Side-chain replacements in a minibinder against an Xcc1710-like domain

Target, from an Xcc1710-like domain-containing protein of a Gammaproteobacteria bacterium: MKETYNSLIESVGSGKIQYQGKWYEESLIIGIDKIIYPWKHPGVADLEVSDFESAFEGNTEVILLGTGRKQVFPDTHLVTKILKRGVGIEVMDSKSACRTFNLLVSEYRRPLAMLMLE

Starting binder, 77 residues: MLTKEDRKELDFLIKRHLKDVKIHKEEGASKEMLRRSYDLFKFNTLVYFKDRGGEEAVKAVREIMKDVRKEVEKIVN

Predicted complex (target, then binder):
Amino acid sequence: MKETYNSLIESVGSGKIQYQGKWYEESLIIGIDKIIYPWKHPGVADLEVSDFESAFEGNTEVILLGTGRKQVFPDTHLVTKILKRGVGIEVMDSKSACRTFNLLVSEYRRPLAMLMLE
Amino acid sequence: MLTKEDRKELDFLIKRHLKDVKIHKEEGASKEMLRRSYDLFKFNTLVYFKDRGGEEAVKAVREIMKDVRKEVEKIVN
């Protein structure tokens, strides 16, 4: 019971989030047991499978790709490659990604939020 | 009931999802992964429209997604 509340994203502001009592103002990756900060990434159109290796190295069930203020769809062929690695992926704006992360954590799922804060 | 703007946005998202499922299938994704992709799409879509229109929007989206599920199964099978 206790770890669920410690794993929730607490606030989402303009260009920043609060997680585990700390404010993050650059792009980051948040999983149940990991934080990667800062997350250096290309633009959405230039993402490659190698940008998602942190999702493949653990027990991630679903990637929540938060693409910033607006939903920006990556190349569908990239999405296919990720699906074939056995990991689900959904693309949304970063605020929605934070909310979805919290919902999935509360349901004892294993999401990985990859959040572009731009 | 969805607003006209929300219905247009939902229709765009559905059309894109169905196109994407076809591409994933052609590129070798398993039936299990295609169905999982739909389940994630449905979940994310319900969350998104709940934020915009509350439980009334959720009810409308859920009904529309029944038809989307059937279309996905036609592609998967």

The site spans two target helices and the strands and loops beside them. Binder helix 1 lies against target Phe73 and the helix bearing Thr76, Thr80 and Leu83. Binder helix 2 crosses the target's strands at Val62, Gly88 and Glu90 and reaches the helix bearing Arg99, Thr100 and Leu104.

All structures and outcomes here are computed predictions, not laboratory measurements. Each design is made from and compared with the baseline, the best binder up to that point. Replacements are always in the binder, and every residue named with a number above 60 is the target's.

Design 1. The replacement p.Ala29Val alters a binder loop residue that only grazes target Lys84. Predicted affinity for the target improves greatly, and this design becomes the baseline. Val29 rests against target Thr80, Leu83 and Lys84, while binder Met33 trades Leu83 for Val87 and binder Arg36 loses its hydrogen bond to the Gly86 backbone. The branched side chain probably fills space that alanine leaves open.

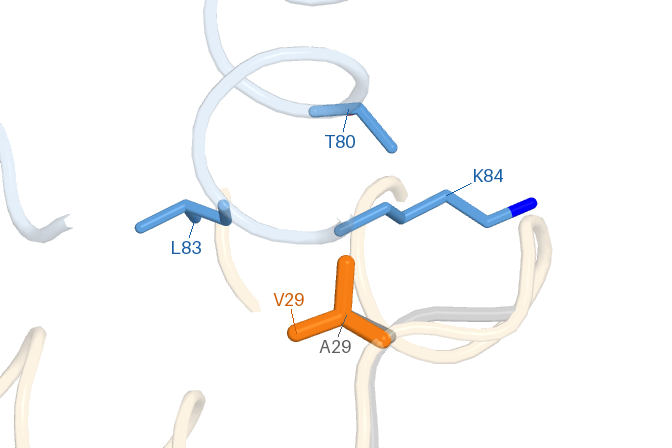
The replacement p.Ala29Val, with the old side chain in gray, the new one in orange, and target Thr80, Leu83 and Lys84 in blue. Here and below, any dashes link polar atoms that lie close in one sampled model; the discussion ignores those that don't recur across predictions.

Design 2. In helix 2, p.Arg36Glu reverses the charge of a residue in marginal contact with target Glu61 and Gly86. Computed affinity turns out lower. Glu36 forms a salt bridge with target Arg109, but binder Glu27 no longer leans on His77, and a backbone hydrogen bond between binder Phe41 and Glu90 disappears. The new charge pair apparently does not make up for these losses.

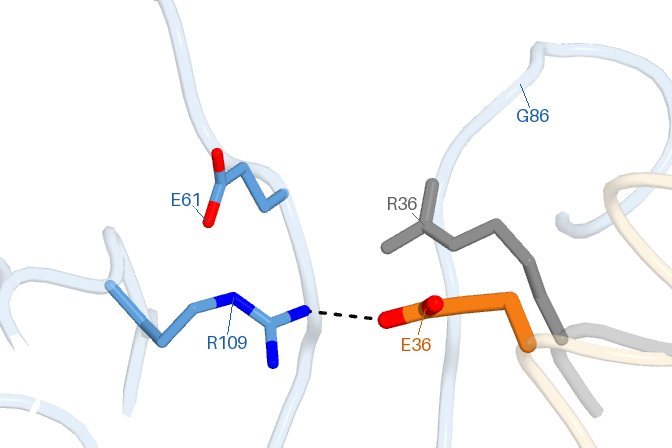
The replacement p.Arg36Glu with target Glu61, Gly86 and Arg109.

Design 3. This design combines p.Arg36Leu and p.Phe43Leu in helix 2, where Arg36 brushes target Glu61 and Gly86, and Phe43 lies against Thr100, Leu103 and Leu104. The pair makes for a better predicted binder, and both are carried forward. Leu36 covers target Val62 and Gly88, and Leu43 retains Thr100 and Leu104. Binder Leu40 gains Ile89 and binder Val47 gains Ser96 and Arg99, although the Phe41 hydrogen bond is lost. The helix may settle more closely onto the target, but neither leucine can be credited separately here.

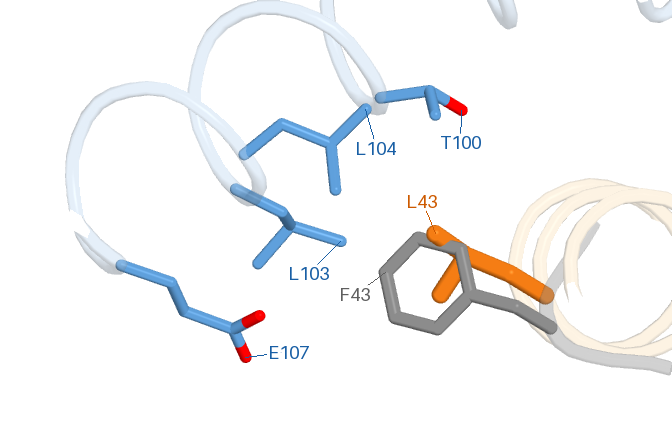
The replacement p.Phe43Leu with target Thr100, Leu103, Leu104 and Glu107.

Design 4. The replacement p.Leu36Asn puts an amide in place of the leucine covering target Val62 and Gly88. The variant is expected to bind worse. Asn36 finds no lasting partner, binder Leu40 leaves Gly88, and binder Asn44 loses its hydrogen bond to Glu90. This suggests that Leu36 contributes, perhaps partly by keeping its neighbors seated.

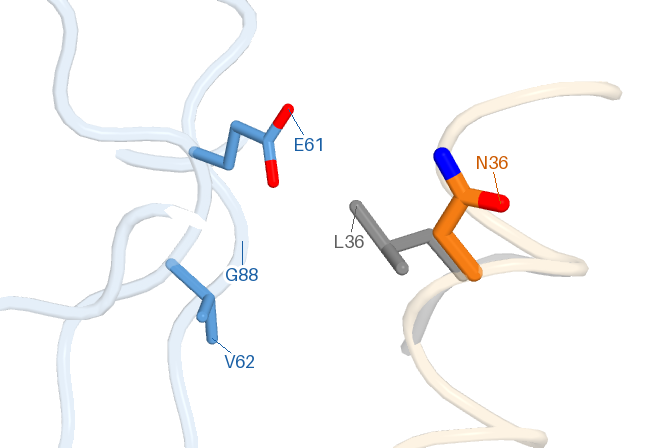
The replacement p.Leu36Asn with target Glu61, Val62 and Gly88.

Design 5. In helix 2, p.Tyr48Phe removes the hydroxyl from a ring that skims target Asp93 and Ser96. This leaves modelled affinity about as it is, and the baseline keeps tyrosine. Phe48 makes the same faint contacts, although a salt bridge from binder Asp51 to target Lys95 lapses. The hydroxyl appears to add little.

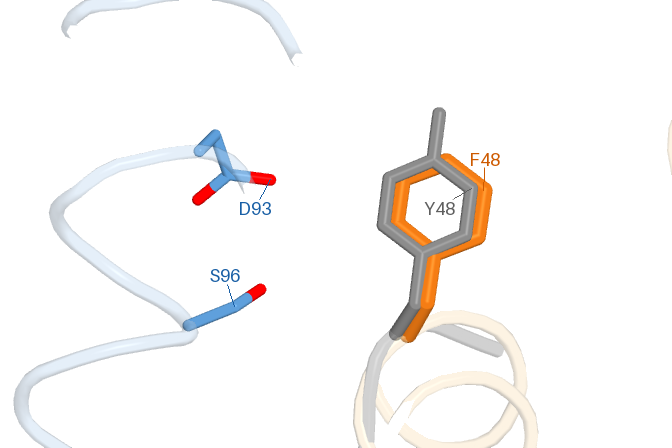
The replacement p.Tyr48Phe with target Asp93 and Ser96.

Design 6. In helix 1, p.Arg16Gln shortens and neutralizes a side chain lying against target Phe73. Predicted binding worsens. Gln16 has no persistent contact with the target. Arginine's long chain and flat, charged end suit an aromatic ring, and glutamine probably lacks the reach to substitute.

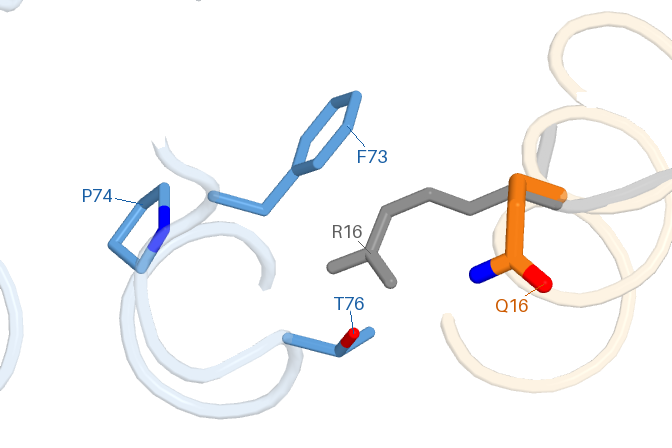
The replacement p.Arg16Gln with target Phe73, Pro74 and Thr76.

Design 7. The replacement p.Met33Arg adds a charge where helix 2 meets the target loop at Gly86 and Val87. Predicted affinity for the target falls sharply. Arg33 stays against Gly86 and hydrogen-bonds to its backbone, but gives up Val87. Binder Leu36 also loses Val62, and binder Asn44 its hydrogen bond to Glu90. Accommodating a large charged group here likely disturbs helix 2 over several turns.

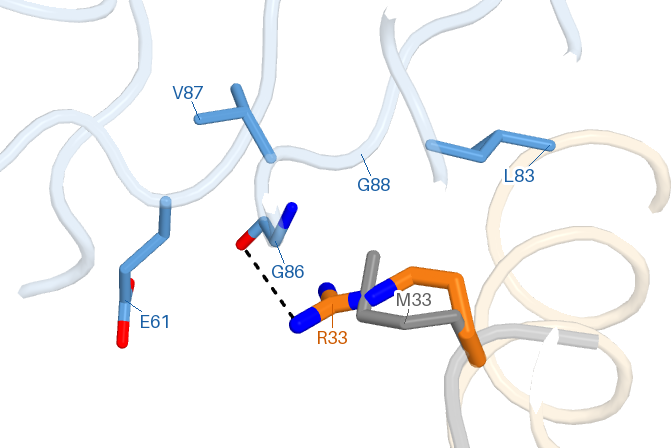
The replacement p.Met33Arg with target Glu61, Leu83, Gly86, Val87 and Gly88.

Design 8. In helix 1, p.Ile23Asn exchanges a nonpolar residue resting on target Thr76 for a polar one. Computed affinity comes out lower. Asn23 does not hold the target, and binder Asp20 loses both its hydrogen bond and its close fit with Thr76. Isoleucine seems both to cover the threonine and to support the polar contact one turn away.

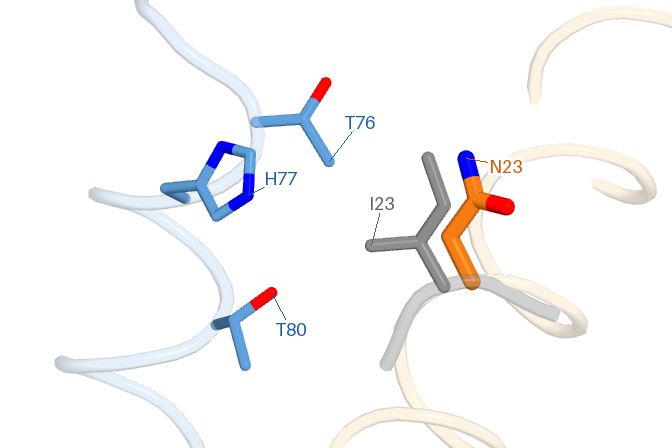
The replacement p.Ile23Asn with target Thr76, His77 and Thr80.

Design 9. The replacement p.Arg16Gly removes the side chain that meets target Phe73. It makes for a worse predicted binder. The Phe73 contact vanishes, as do the distant contacts of binder Val47 with Arg99 and binder Asp51 with Lys95. As with glutamine, losing the ring contact is the likely cost, and glycine may also loosen the helix.

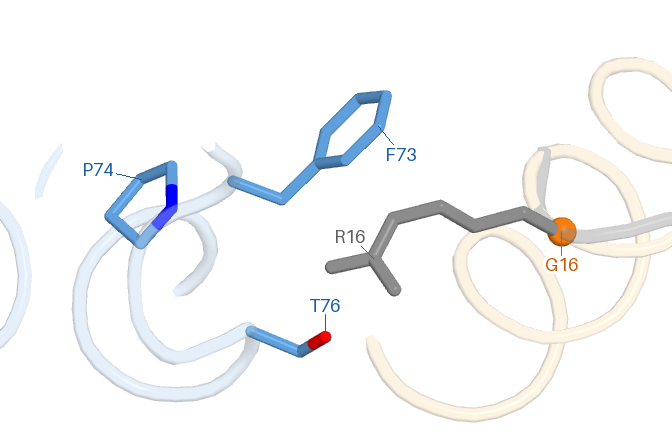
The replacement p.Arg16Gly with target Phe73, Pro74 and Thr76.

Design 10. In helix 1, p.His24Trp enlarges a ring that sits against target Val79, Thr80 and Leu83 and hydrogen-bonds to Thr80. The variant is expected to bind about equally and is not retained. Trp24 covers the same residues plus Thr76, and its hydrogen bond moves to the Thr76 backbone. Binder Glu27 and Val29 gain contacts with Thr80, while Val29 loses Lys84. The gains and losses appear to cancel.

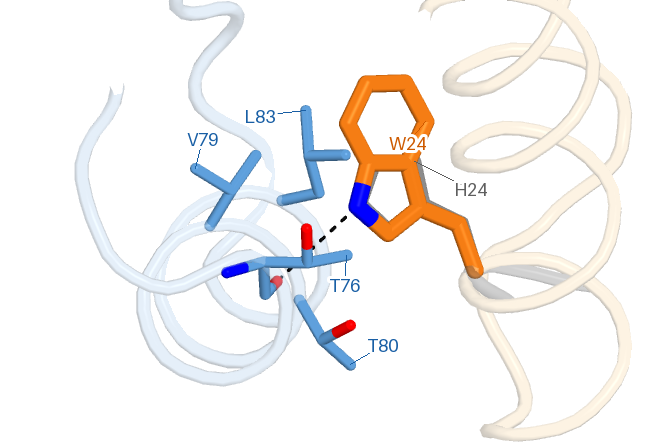
The replacement p.His24Trp with target Thr76, Val79, Thr80 and Leu83.

Design 11. This design pairs p.Ser37Pro with p.Leu43Ile in helix 2, where Ser37 just reaches target Glu90 and Leu43 rests on Thr100 and Leu104. Together they weaken modelled affinity. Pro37 meets target Leu83, but Ile43 only grazes its patch, and binder Asp51 loses its salt bridge to Lys95. Proline may distort the helix, and isoleucine, branched nearer the backbone, may fit poorly; the effects cannot be separated.

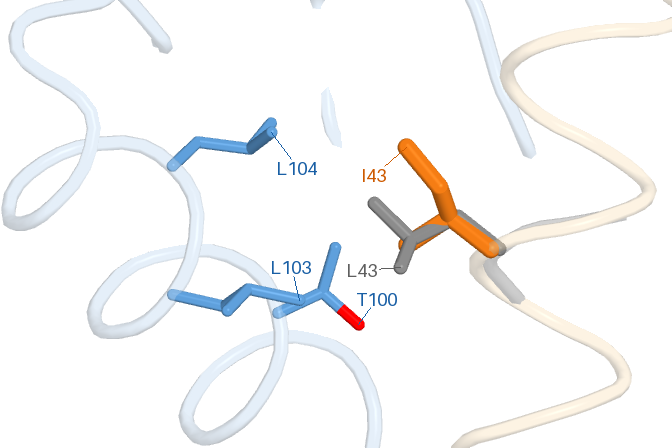
The replacement p.Leu43Ile with target Thr100, Leu103 and Leu104.

Design 12. Here p.Leu10Phe changes a helix 1 residue with no regular target partner, and p.Leu36Asp changes the leucine over target Val62 and Gly88. Predicted binding holds roughly steady, and neither is kept. Phe10 remains unengaged, Asp36 only brushes Gly88, and binder His24 gains Thr76. The contacts do not readily explain this tolerance, given the result with asparagine, although the hydrogen bond from binder Asn44 to Glu90 survives here. Compensation by Phe10 cannot be excluded.

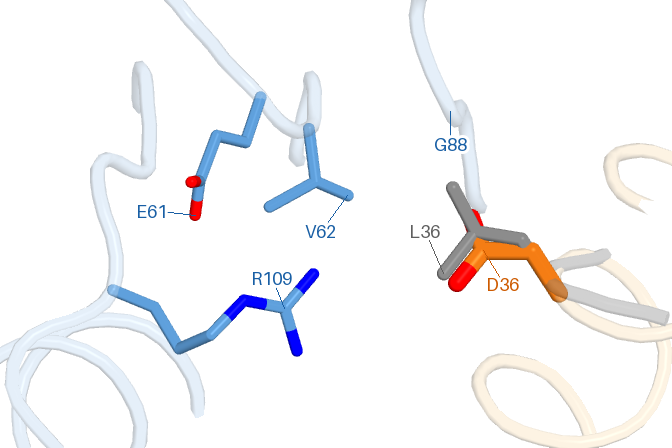
The replacement p.Leu36Asp with target Glu61, Val62, Gly88 and Arg109.

Design 13. In helix 1, p.Asp20Tyr replaces a short acid that fits against target Thr76 and hydrogen-bonds to it. Predicted affinity for the target worsens greatly. Tyr20 still touches Thr76, but without the hydrogen bond. Binder Val29 loses Lys84, and binder Asn44 its bond to Glu90. Besides removing a well-placed acceptor, the bulky ring probably shifts the binder on the site.

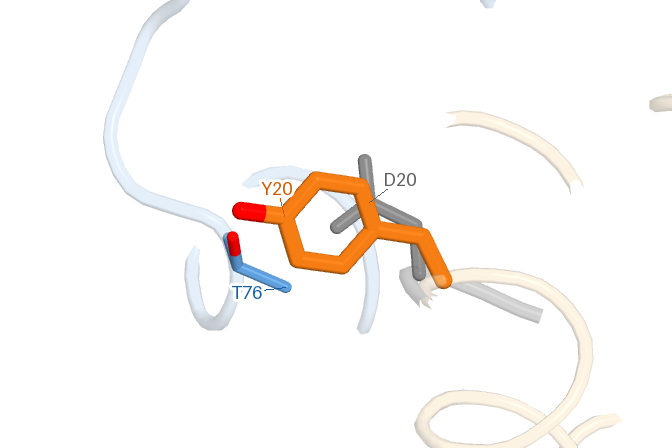
The replacement p.Asp20Tyr with target Thr76.

Design 14. The replacement p.Glu27Asn shortens a helix 1 residue that leans on target Thr80 and shares a backbone hydrogen bond with Lys84. Computed affinity turns out essentially unchanged, so the baseline stands. Asn27 keeps the hydrogen bond and gives up Thr80, suggesting that neither the length nor the charge of glutamate matters much.

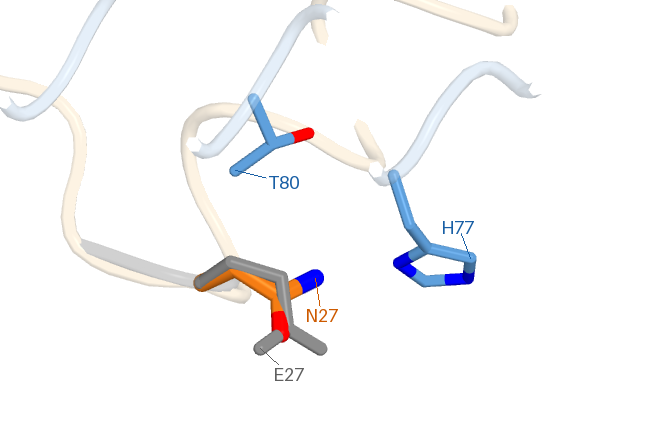
The replacement p.Glu27Asn with target His77 and Thr80.

Design 15. In helix 2, p.Asp51Glu lengthens an acid that forms salt bridges with target Lys95 and Arg99. It makes for a binder of similar predicted strength and is not adopted. Glu51 lies along Arg99 and keeps that bridge, but loses Lys95. Either acid seems adequate for this basic patch.

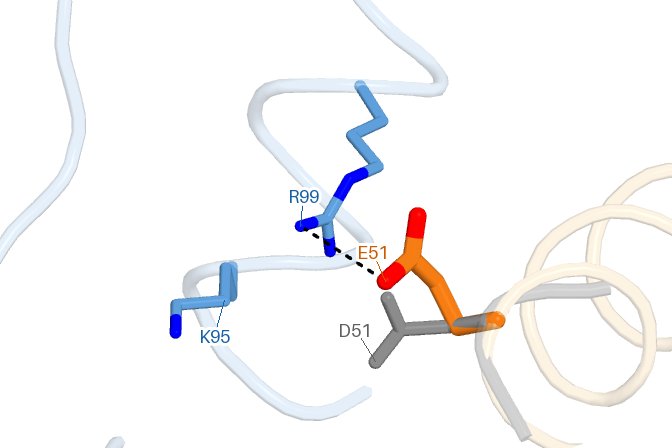
The replacement p.Asp51Glu with target Lys95 and Arg99.

Design 16. This design combines p.Leu40Asp and p.Phe41Arg in the middle of helix 2. Leu40 spans target Val62, Gly88, Ile89 and Glu90, whereas Phe41 only skims Glu90. The variant is expected to bind worse. Both new residues touch Glu90, and salt bridges join Asp40 to Arg109 and Arg41 to Glu90. However, position 40 loses its other strand contacts and, among further shifts, binder Leu36 leaves Val62. Lost nonpolar cover plausibly outweighs the charge pairs, though neither replacement is tested alone.

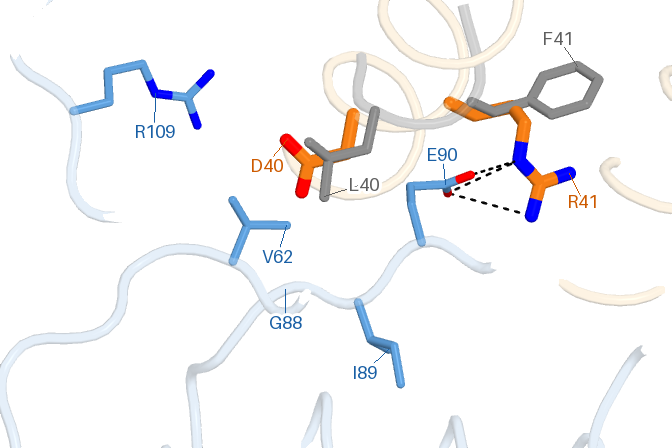
The replacements p.Leu40Asp and p.Phe41Arg with target Val62, Gly88, Ile89, Glu90 and Arg109.

Design 17. In helix 2, p.Thr45Gln alters a residue with no consistent target contact. It improves modelled affinity and enters the baseline. Gln45 makes only a glancing contact with target Glu90, which hardly explains the gain. Glutamine generally suits helices better than threonine does, so it may steady helix 2.

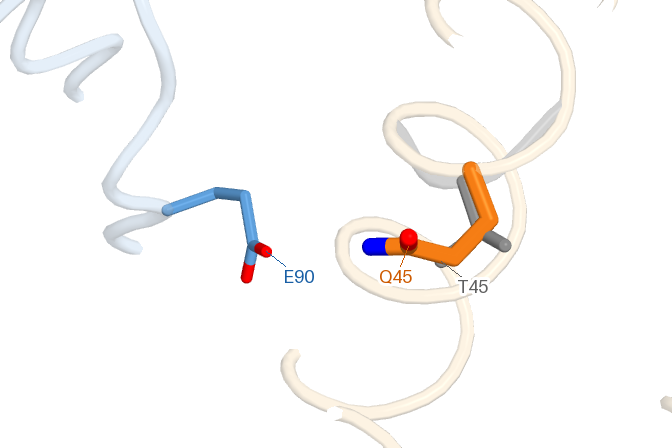
The replacement p.Thr45Gln with target Glu90.

Design 18. This design pairs p.Glu27Ala with p.Val29Ile. In the current baseline, binder Glu27 leans on target Thr80 and has a hydrogen bond to His77 and a backbone one with Lys84, while Val29 rests on Leu83. Predicted binding stays about level, and neither is kept. Ala27 only grazes Thr80 and Lys84, whereas Ile29 lies against Thr80, Leu83 and Lys84. The larger loop residue may offset the smaller neighbor, or both changes may be nearly neutral.

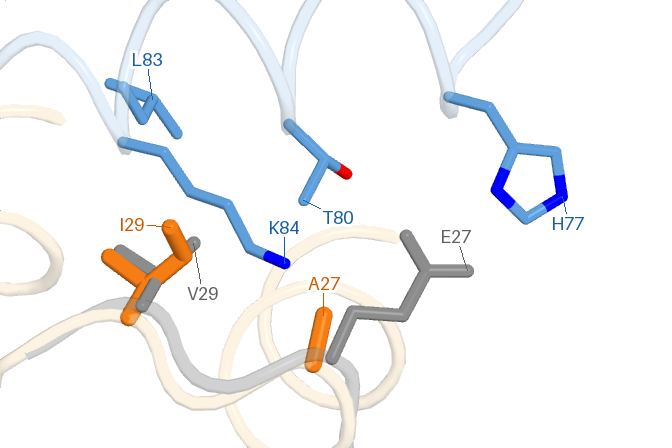
The replacements p.Val29Ile and p.Glu27Ala with target His77, Thr80, Leu83 and Lys84.

The best binder overall is design 17, carrying p.Ala29Val, p.Arg36Leu, p.Phe43Leu and p.Thr45Gln. It is predicted to bind far better than the starting binder, and its interface is modelled with confidence.

Final binder: MLTKEDRKELDFLIKRHLKDVKIHKEEGVSKEMLRLSYDLFKLNQLVYFKDRGGEEAVKAVREIMKDVRKEVEKIVN

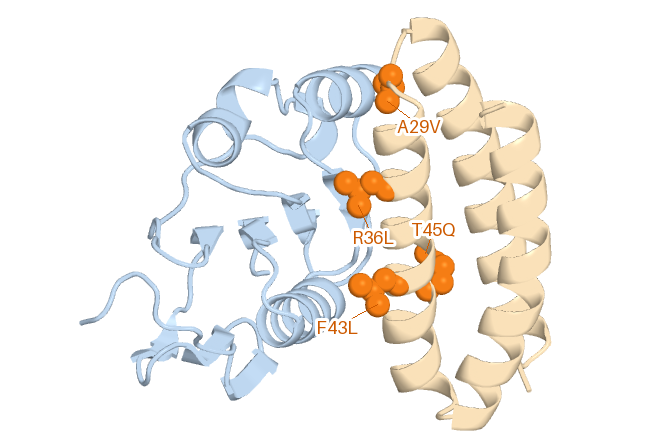
The whole final complex, with the target in pale blue, the binder in pale orange and the side chains that differ from the start as orange spheres.

Against this target, the predictions favor a run of medium-sized nonpolar side chains: binder Val29 against target Leu83, Met33 on Gly86 and Val87, Leu36 and Leu40 over Val62 and Gly88, and Leu43 on Thr100 and Leu104. Valine in place of alanine at position 29 gives the largest gain. The preference at position 36 is less strict, since aspartate is tolerated alongside Phe10, and the evidence at 40 and 43 comes only from paired replacements.

In binder helix 1, they favor a long arginine at 16 for target Phe73, a short hydrogen-bond acceptor at 20 and a nonpolar residue at 23 for Thr76, with either histidine or tryptophan serving at 24. In helix 2, they favor glutamine over threonine at 45 and accept either acid at 51 opposite target Arg99. Binder Asn44 is never replaced, but its hydrogen bond to target Glu90 is missing from several designs with weaker predicted binding. Binder positions 27 and 48 tolerate the changes tried.

The predictions weigh most heavily against arginine at binder position 33 and tyrosine at 20. They also disfavor shorter residues at 16, asparagine at 23 or 36, glutamate at 36, and the pairs that include Pro37 or Asp40. New salt bridges and hydrogen bonds do not by themselves raise predicted affinity here, particularly when they cost an existing nonpolar fit.